Minibinder design against a peptidase M15A C-terminal domain-containing protein

The starting design was a 91-residue minibinder that lay with its first strand along a strand of the target, a peptidase M15A C-terminal domain-containing protein. All structures and outcomes here were in silico predictions, not measurements.

Target sequence, possibly a single domain: MKLSKPQQYPKIKSRTHRWAWRSFTPSEMACPHCGEIYDWPEFMTRLQAARDRNGNPFVINSAHRCGLHNARVGGAPLSQHLKLAVDISLKGHDRHILYQNCKEAGFTGFGFYTSFLHVDLGRRRHWFGNQKAKQLWQIY

Starting binder: MSKEKISEMADVVEKEFGKPAAQSEQEDGAALIQVIDDHDAIESIFIKPNGKVYRLEADLSDFSDKEVKEVIKNAEESDDELAEKLRKILQ

Predicted structure:
Amino acid sequence: MKLSKPQQYPKIKSRTHRWAWRSFTPSEMACPHCGEIYDWPEFMTRLQAARDRNGNPFVINSAHRCGLHNARVGGAPLSQHLKLAVDISLKGHDRHILYQNCKEAGFTGFGFYTSFLHVDLGRRRHWFGNQKAKQLWQIY
Amino acid sequence: MSKEKISEMADVVEKEFGKPAAQSEQEDGAALIQVIDDHDAIESIFIKPNGKVYRLEADLSDFSDKEVKEVIKNAEESDDELAEKLRKILQ
């Protein structure tokens, strides 16, 4: 039996008129398959704070994934992306500064990959995508 | 338990499954290791400082330490080969 918590926030189409996060668009946060958005204001507020601290623009490689899209890209059945997580491209960033800014903004889950940083608001934890990432990050 | 022991446990789990293993420390010094898998059930492995090991077919990524303890309270201890490898790290 797989345990999971109930979804806390609504899934909506990209027609929100109350988008408050100036450095991100609804479309880049939406599932690329269906346009669905996981409407989680606290997540977006922390993401905006991380972006503000960082100063350099974030390129979002992946955000919300609907179930079909998540399966198509090989994501886990209970992936945080089925709610909301972001994979931030490392291009143009010092990886340790990016990580620190996300940590200070209140993100709690961190996946260290060769070309991107995964952040989410799950329980405090970290992992490396593979051995190369572990060697490149040299953290923990 | 120490960060070094928890990291070593994550390495053992990662080698066992051939998949990334997320690691975290609980408030009471226990370790929680989670197998990161694309299409299979996510497994969570809880290791107490006293050497008790619990293997669950569960994703605990959204659970607080209190909620994890409640799940473990009703779980059966594991005594398989992987559990023994993890216990050896604690010595």
């Amino acid at each position: 039996m797989k345990l999971s918590k109930p979804q806390q926030y609504p899934k909506i189409k990209s027609r929100t008129h109350r988008w408050a996060w100036r450095s991100f668009t609804p479309s880049e946060m939406a599932c690329p398959h269906c346009g669905e958005i996981y409407d989680w204001p606290e997540f977006m507020t922390r993401l905006q704070a991380a972006r503000d601290r960082n100063g350099n623009p974030f390129v979002i490689n992946s955000a919300h994934r609907c179930g079909l899209h998540n399966a198509r890209v090989g994501g886990a059945p209970l992936s945080q992306h089925l709610k909301l997580a972001v994979d931030i491209s490392l291009k143009g960033h010092d990886r340790h500064i990016l990580y620190q800014n996300c940590k200070e903004a209140g993100f709690t889950g961190f996946g260290f990959y060769t070309s991107f940083l995964h952040v989410d608001l799950g329980r405090r934890r970290h992992w490396f995508g593979n051995q190369k990432a572990k060697q490149l990050w040299q953290i923990y | 338990m120490s960060k070094e022991k928890i990291s070593e446990m994550a390495d053992v789990v990662e080698k066992e499954f051939g998949k990334p293993a997320a690691q975290s420390e609980q408030e009471d010094g226990a370790a929680l290791i989670q197998v990161i898998d694309d299409h299979d059930a996510i497994e969570s492995i809880f290791i107490k400082p006293n050497g008790k090991v619990y293997r669950l077919e569960a994703d605990l990524s959204d659970f607080s330490d209190k909620e994890v303890k409640e799940v473990i309270k009703n779980a059966e201890e594991s005594d398989d080969e992987l559990a023994e490898k993890l216990r050896k790290i604690l010595q």

Binder residues A22, Q23 and S24 ran beside target R125, H126 and W127. The binder's loops and second helix met the target's N-terminal stretch, K2 to K5, while the loop around binder D38 reached target G74 and A76. Binder D11, D62, D65 and E67 formed salt bridges with target K134, K83, R123 and K5, respectively. Each round edited the current lead, initially this design, and was compared with it.

Round 1. Put simply, D65->S was predicted to make the binder stick much less tightly. D65, in the binder's second helix, had formed a salt bridge with target R123, and the variant could not be placed reliably on the target. Serine is short and uncharged, so the lost charge pairing was the likely cause. The edit was dropped.

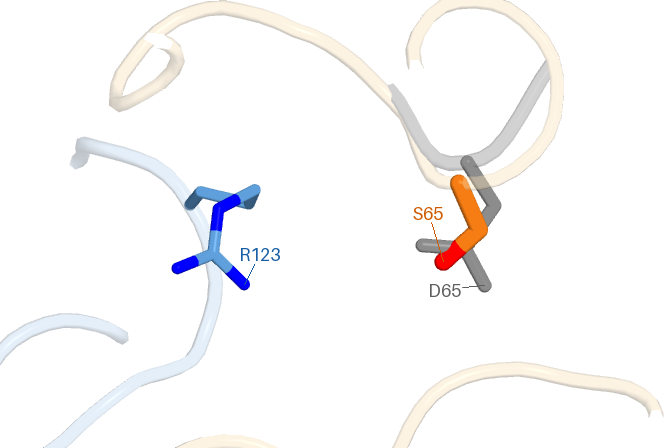
D65->S beside target R123, with the old side chain in gray, the new one in orange and target residues in blue. Only one of the repeated predictions is pictured each time, with dashes for its possible hydrogen bonds; some don't hold up in repeat predictions, and the text doesn't count them.

Round 2. Q23->F appeared to compromise predicted binding severely. Q23, in the binder's first strand, had rested against target H126 and hydrogen-bonded to it backbone to backbone. Phenylalanine can make the same backbone bond, so its rigid ring may have fitted poorly, although no dependable pose emerged to show this. The lead stood.

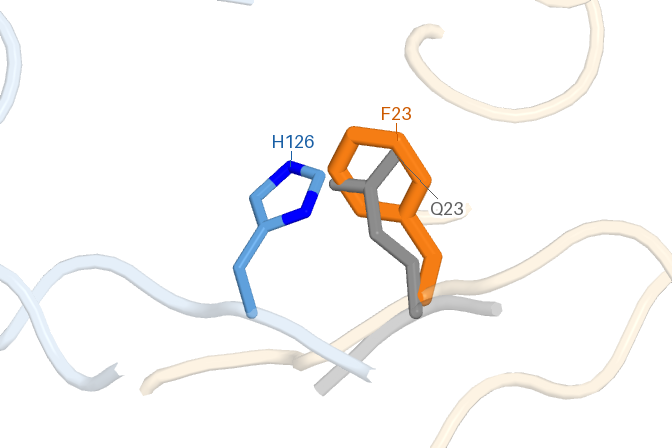
Q23->F beside target H126.

Round 3. The complex with the Q23->I, D38->G and E67->I variant was predicted to bind far less tightly than the current lead, and its geometry was uncertain. The edits affected the strand contact with target H126, the loop contact with target G74 and A76, and the salt bridge to target K5, which isoleucine cannot form. Any of them could have been responsible, and none was kept.

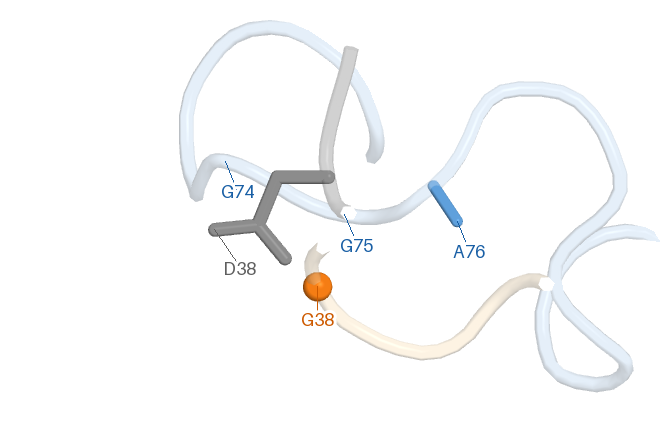
D38->G near target G74, G75 and A76, with the variant laid onto the earlier pose.

Round 4. I36->F made the binder stick less tightly in the prediction. I36, in a binder loop, had lain against target W127. An aromatic ring can pair well with tryptophan, but here it may have been too bulky; the model found no convincing placement. Isoleucine stayed.

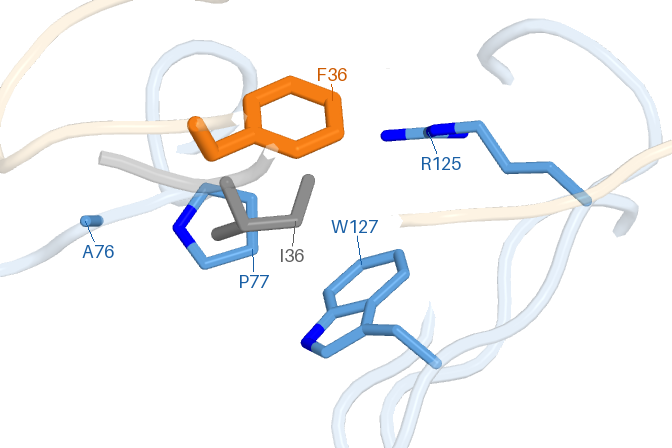
I36->F among target A76, P77, R125 and W127.

Round 5. Together, D59->M, S64->L and D65->G appeared to weaken modelled binding greatly, leaving no trustworthy pose. In a binder loop, D59 had only grazed target L3 and L78, and S64 had grazed target R123. Glycine at binder position 65 removed the carboxylate that paired with R123, which echoed round 1, although the other edits may have contributed. All were discarded.

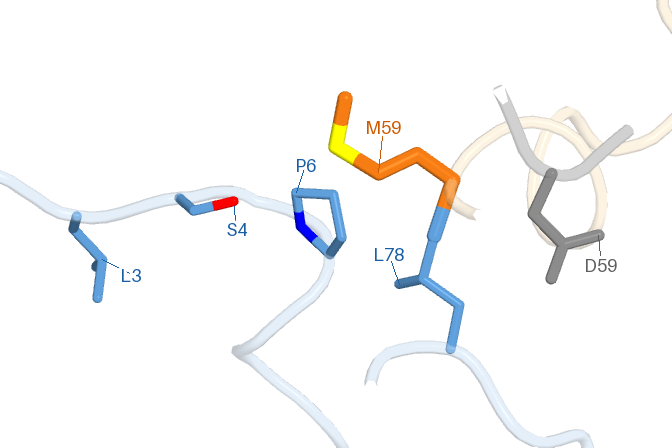
D59->M near target L3, S4, P6 and L78.

Round 6. The complex carrying D11->S and A22->V was computed to be much weaker than the lead's, with no settled arrangement. D11, in the binder's first helix, had paired with target K134, and binder A22 had nestled against target R125 and W127. The lost charge, crowding by the branched valine, or both could explain the result. Neither edit was retained.

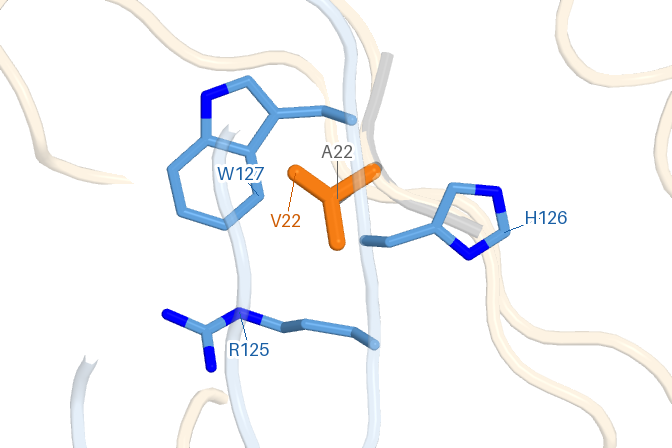
A22->V beside target R125, H126 and W127, with the variant laid onto the earlier pose.

Round 7. With Q26->Y and D38->I, the binder was expected to stick about as well as before. In the binder's first strand, tyrosine kept glutamine's hydrogen bond to target R123 and also leaned against it. Binder I38 lost aspartate's backbone bond to target A76 and only brushed that loop. Binder S24 traded its packing on target R125 for a hydrogen bond to the backbone of target R124. Gains and losses may have cancelled, and the lead was unchanged.

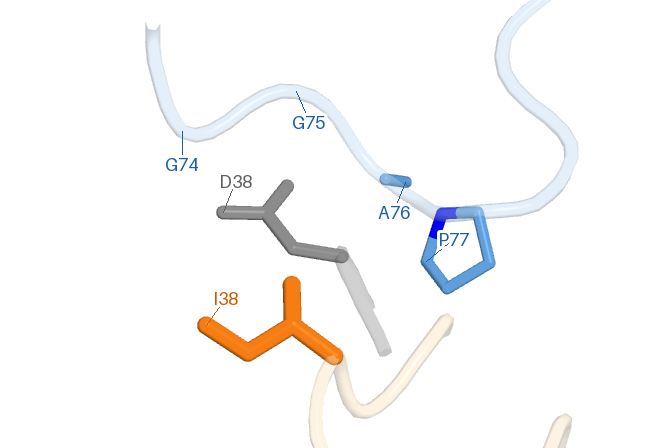
D38->I near target G74 to P77, with the old binder laid onto the new pose.

Round 8. The combination of P20->N, I36->M and A58->L appeared to damage predicted binding badly. Binder P20 had sat against target G129, I36 against target W127, and A58 against target L3. A polar residue in place of the rigid proline, or longer side chains at the loop sites, may have spoiled a close fit, but the pose was too uncertain to say. The edits were set aside.

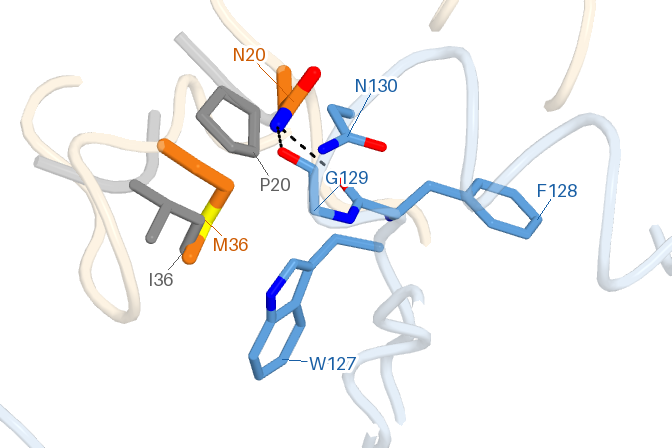
P20->N and I36->M near target W127, F128, G129 and N130.

Round 9. The complex with the H39->P and D40->G variant was predicted to bind far more tightly than the current lead. Both binder loop residues had been marginal, H39 skimming target G74 to P77 and D40 skimming target K2 and P77. P39 now packed against target H81, H118 and W127 and made a backbone hydrogen bond with target Q80, while G40 lay lightly by target L78 to Q80. Binder D38 gained a salt bridge to target R65 and a hydrogen bond to target S79, and binder P20 reached target W127, though binder D62 lost its bond to Q80. Rigid proline beside flexible glycine plausibly reshaped the loop. This variant became the lead.

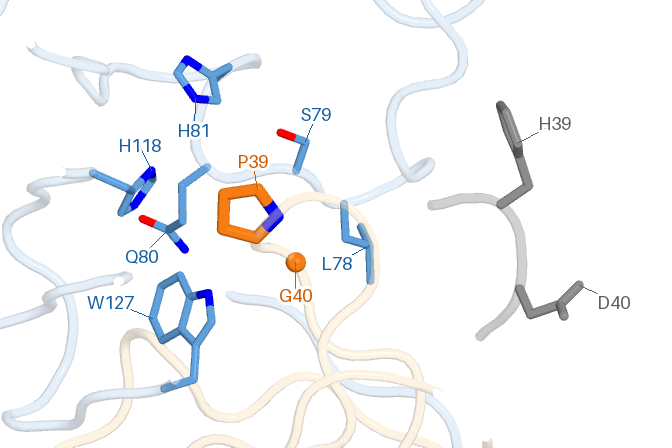
H39->P and D40->G near target L78 to H81, H118 and W127, with the old binder laid onto the new pose.

Round 10. Q26->F made the binder stick more tightly, as modelled. Phenylalanine gave up glutamine's hydrogen bond to target R123 and hardly touched it, so the local contacts did not explain the gain. Farther away, binder S7 and E14 formed hydrogen bonds with target K134 and Q131, respectively, perhaps through a small shift in seating. The edit was carried forward.

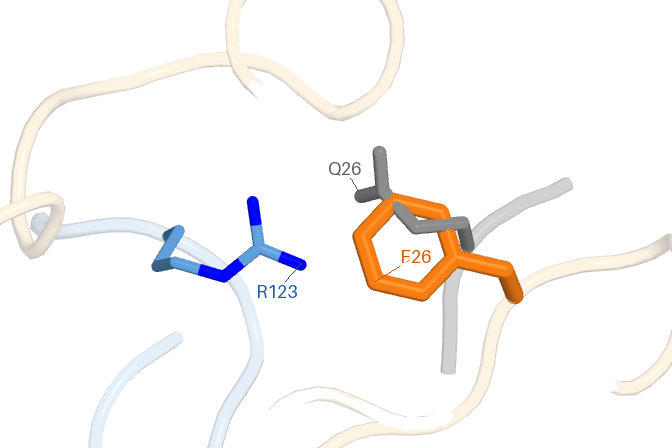
Q26->F beside target R123.

Round 11. D11->Q with F63->W appeared to reduce predicted binding. Neutral glutamine lost the salt bridge to target K134, and the new hydrogen bonds from binder S7 and E14 disappeared. In its binder loop, W63 kept the backbone bond to target R123 and added packing on target S4 and K5. The losses along the first helix seemed the likelier cause, though the edits were not separated. Both were dropped.

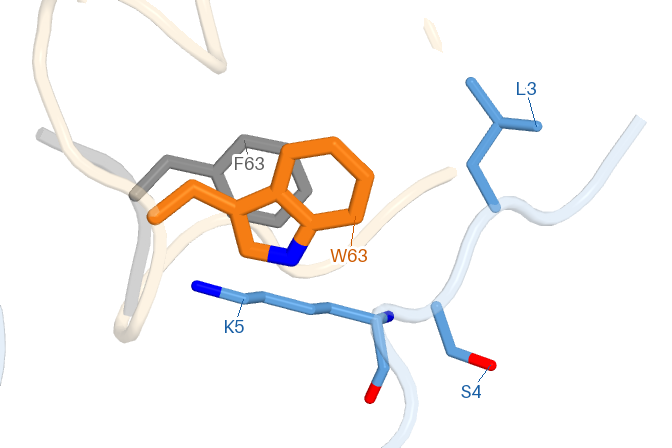
F63->W beside target L3, S4 and K5.

Round 12. The complex with G40->D, A58->S and V68->I was computed to be tighter than the lead's. Binder A58 had no steady contact in that lead, whereas serine packed on target L3 and hydrogen-bonded to its backbone, as a small hydroxyl side chain can. In the binder's second helix, the larger I68 rested on target R123, which valine had scarcely reached. The restored D40 held no lasting contact, but its loop rearranged: binder D37 bonded to target Y113 and binder I42 settled on target P77 and L78. Binder D37 left target A76, and binder D38 left target R65 and G75. No single edit could be credited, and all three entered the lead.

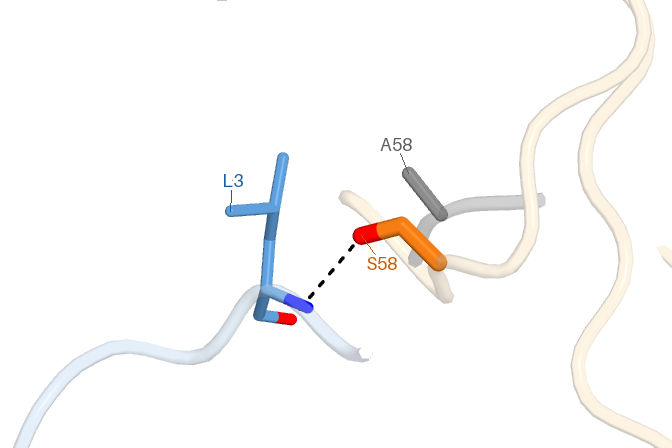
A58->S beside target L3.

Round 13. E14->F was predicted to loosen the binder's grip sharply. In the binder's first helix, glutamate's hydrogen bond to target Q131 gave way to packing on target N130. Binder F63 regained a backbone bond to target R123, while binder I42 slipped off target P77. This amide-rich patch probably suited a polar partner better than a ring, and E14 stayed.

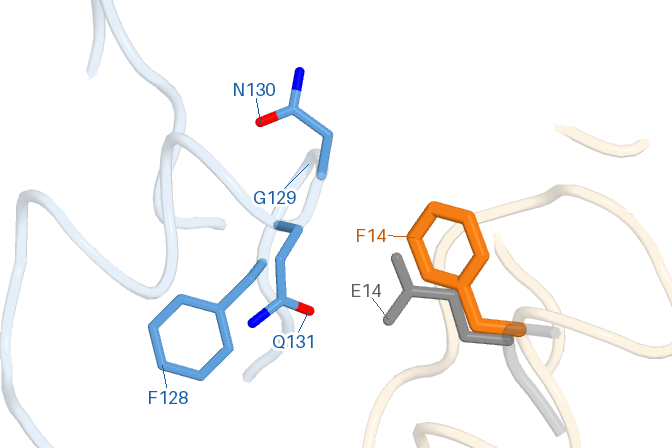
E14->F near target F128, G129, N130 and Q131.

Round 14. P20->A, S24->N and I42->P together appeared to compromise computed binding heavily. Binder N24 preserved serine's contacts with target R123 and R125. However, A20 retained little of proline's packing on target W127 and G129, and P42 lost isoleucine's hold on target K2, P77 and L78. The lost nonpolar contact probably outweighed a regained backbone bond from binder F63 to target R123. The lead stood.

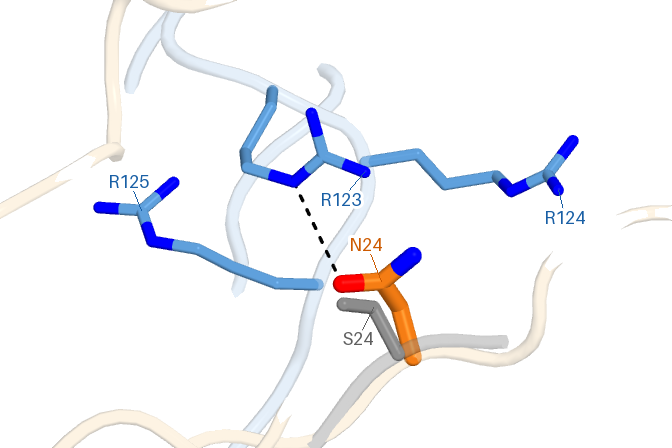
S24->N beside target R123, R124 and R125.

Round 15. The complex with P39->N and D65->A was expected to bind far less tightly than the current lead. Binder P39 had only skirted target G74 to P77 in this lead, and neither replacement kept a steady contact. The salt bridge to target R123 vanished, along with binder F26's packing there, binder D37's bond to target Y113 and binder I42's contact with target P77. Lost charge again fitted the result, as did a slacker loop without proline. Neither edit was kept.

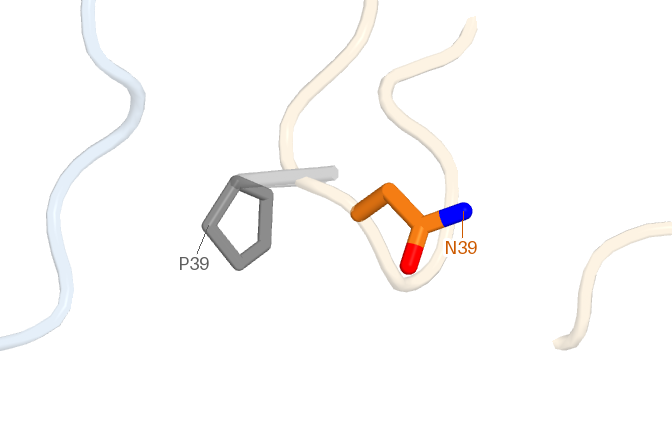
P39->N, with the old binder laid onto the new pose and no target residue close enough to draw.

Round 16. F63->D made the binder stick much less tightly in the model. Phenylalanine had covered target L3, S4 and K5, whereas aspartate made only a backbone bond to target R123. Binder S58 lost its packing on L3, and binder D37 and I42 lost target Y113 and P77, respectively. A small charged group evidently could not replace the ring's broad surface, and the edit was dropped.

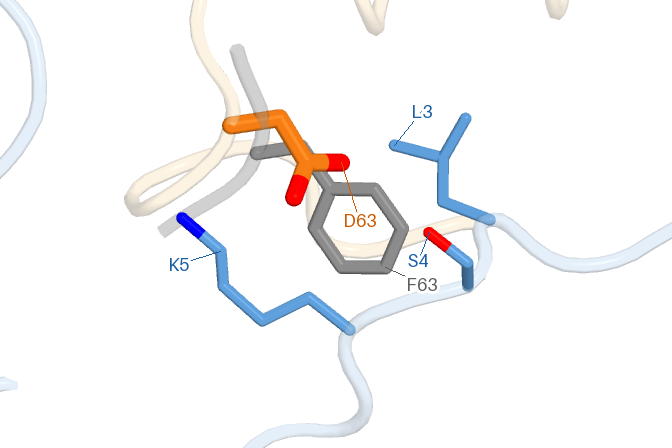
F63->D beside target L3, S4 and K5.

The best design came from round 12 and differed from the start by Q26->F, H39->P, A58->S and V68->I. It was predicted to bind far better than the start, with a confidently modelled interface.

Final binder: MSKEKISEMADVVEKEFGKPAAQSEFEDGAALIQVIDDPDAIESIFIKPNGKVYRLESDLSDFSDKEIKEVIKNAEESDDELAEKLRKILQ

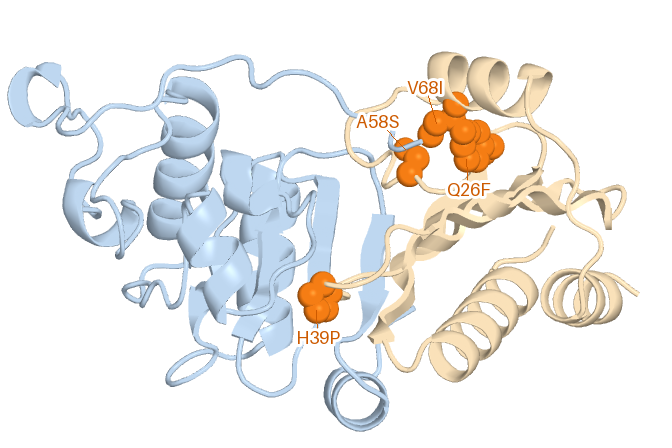
The final complex, with the target in pale blue, the binder in pale orange and the changed side chains as orange spheres.

The predictions favored a binder that surrounded target R123, with an acidic residue at binder position 65 and nonpolar support from L32, F26 and I68. Along target R125 to G129, they favored keeping binder P20, a small A22, the backbone-paired Q23 and an aliphatic I36. Target Q131 and K134 suited polar and acidic partners in binder S7, D11 and E14. The target's N-terminal stretch suited a ring at binder position 63, the small hydroxyl of S58 and the charge of E67. Near target P77 and L78, the favored loop carried binder P39 and a hydrophobic I42, while glycine at position 40 proved dispensable in the final combination. The predictions argued most clearly against removing the binder's charge at 65, putting phenylalanine at 14, 23 or 36, and replacing the ring at 63 with an acid.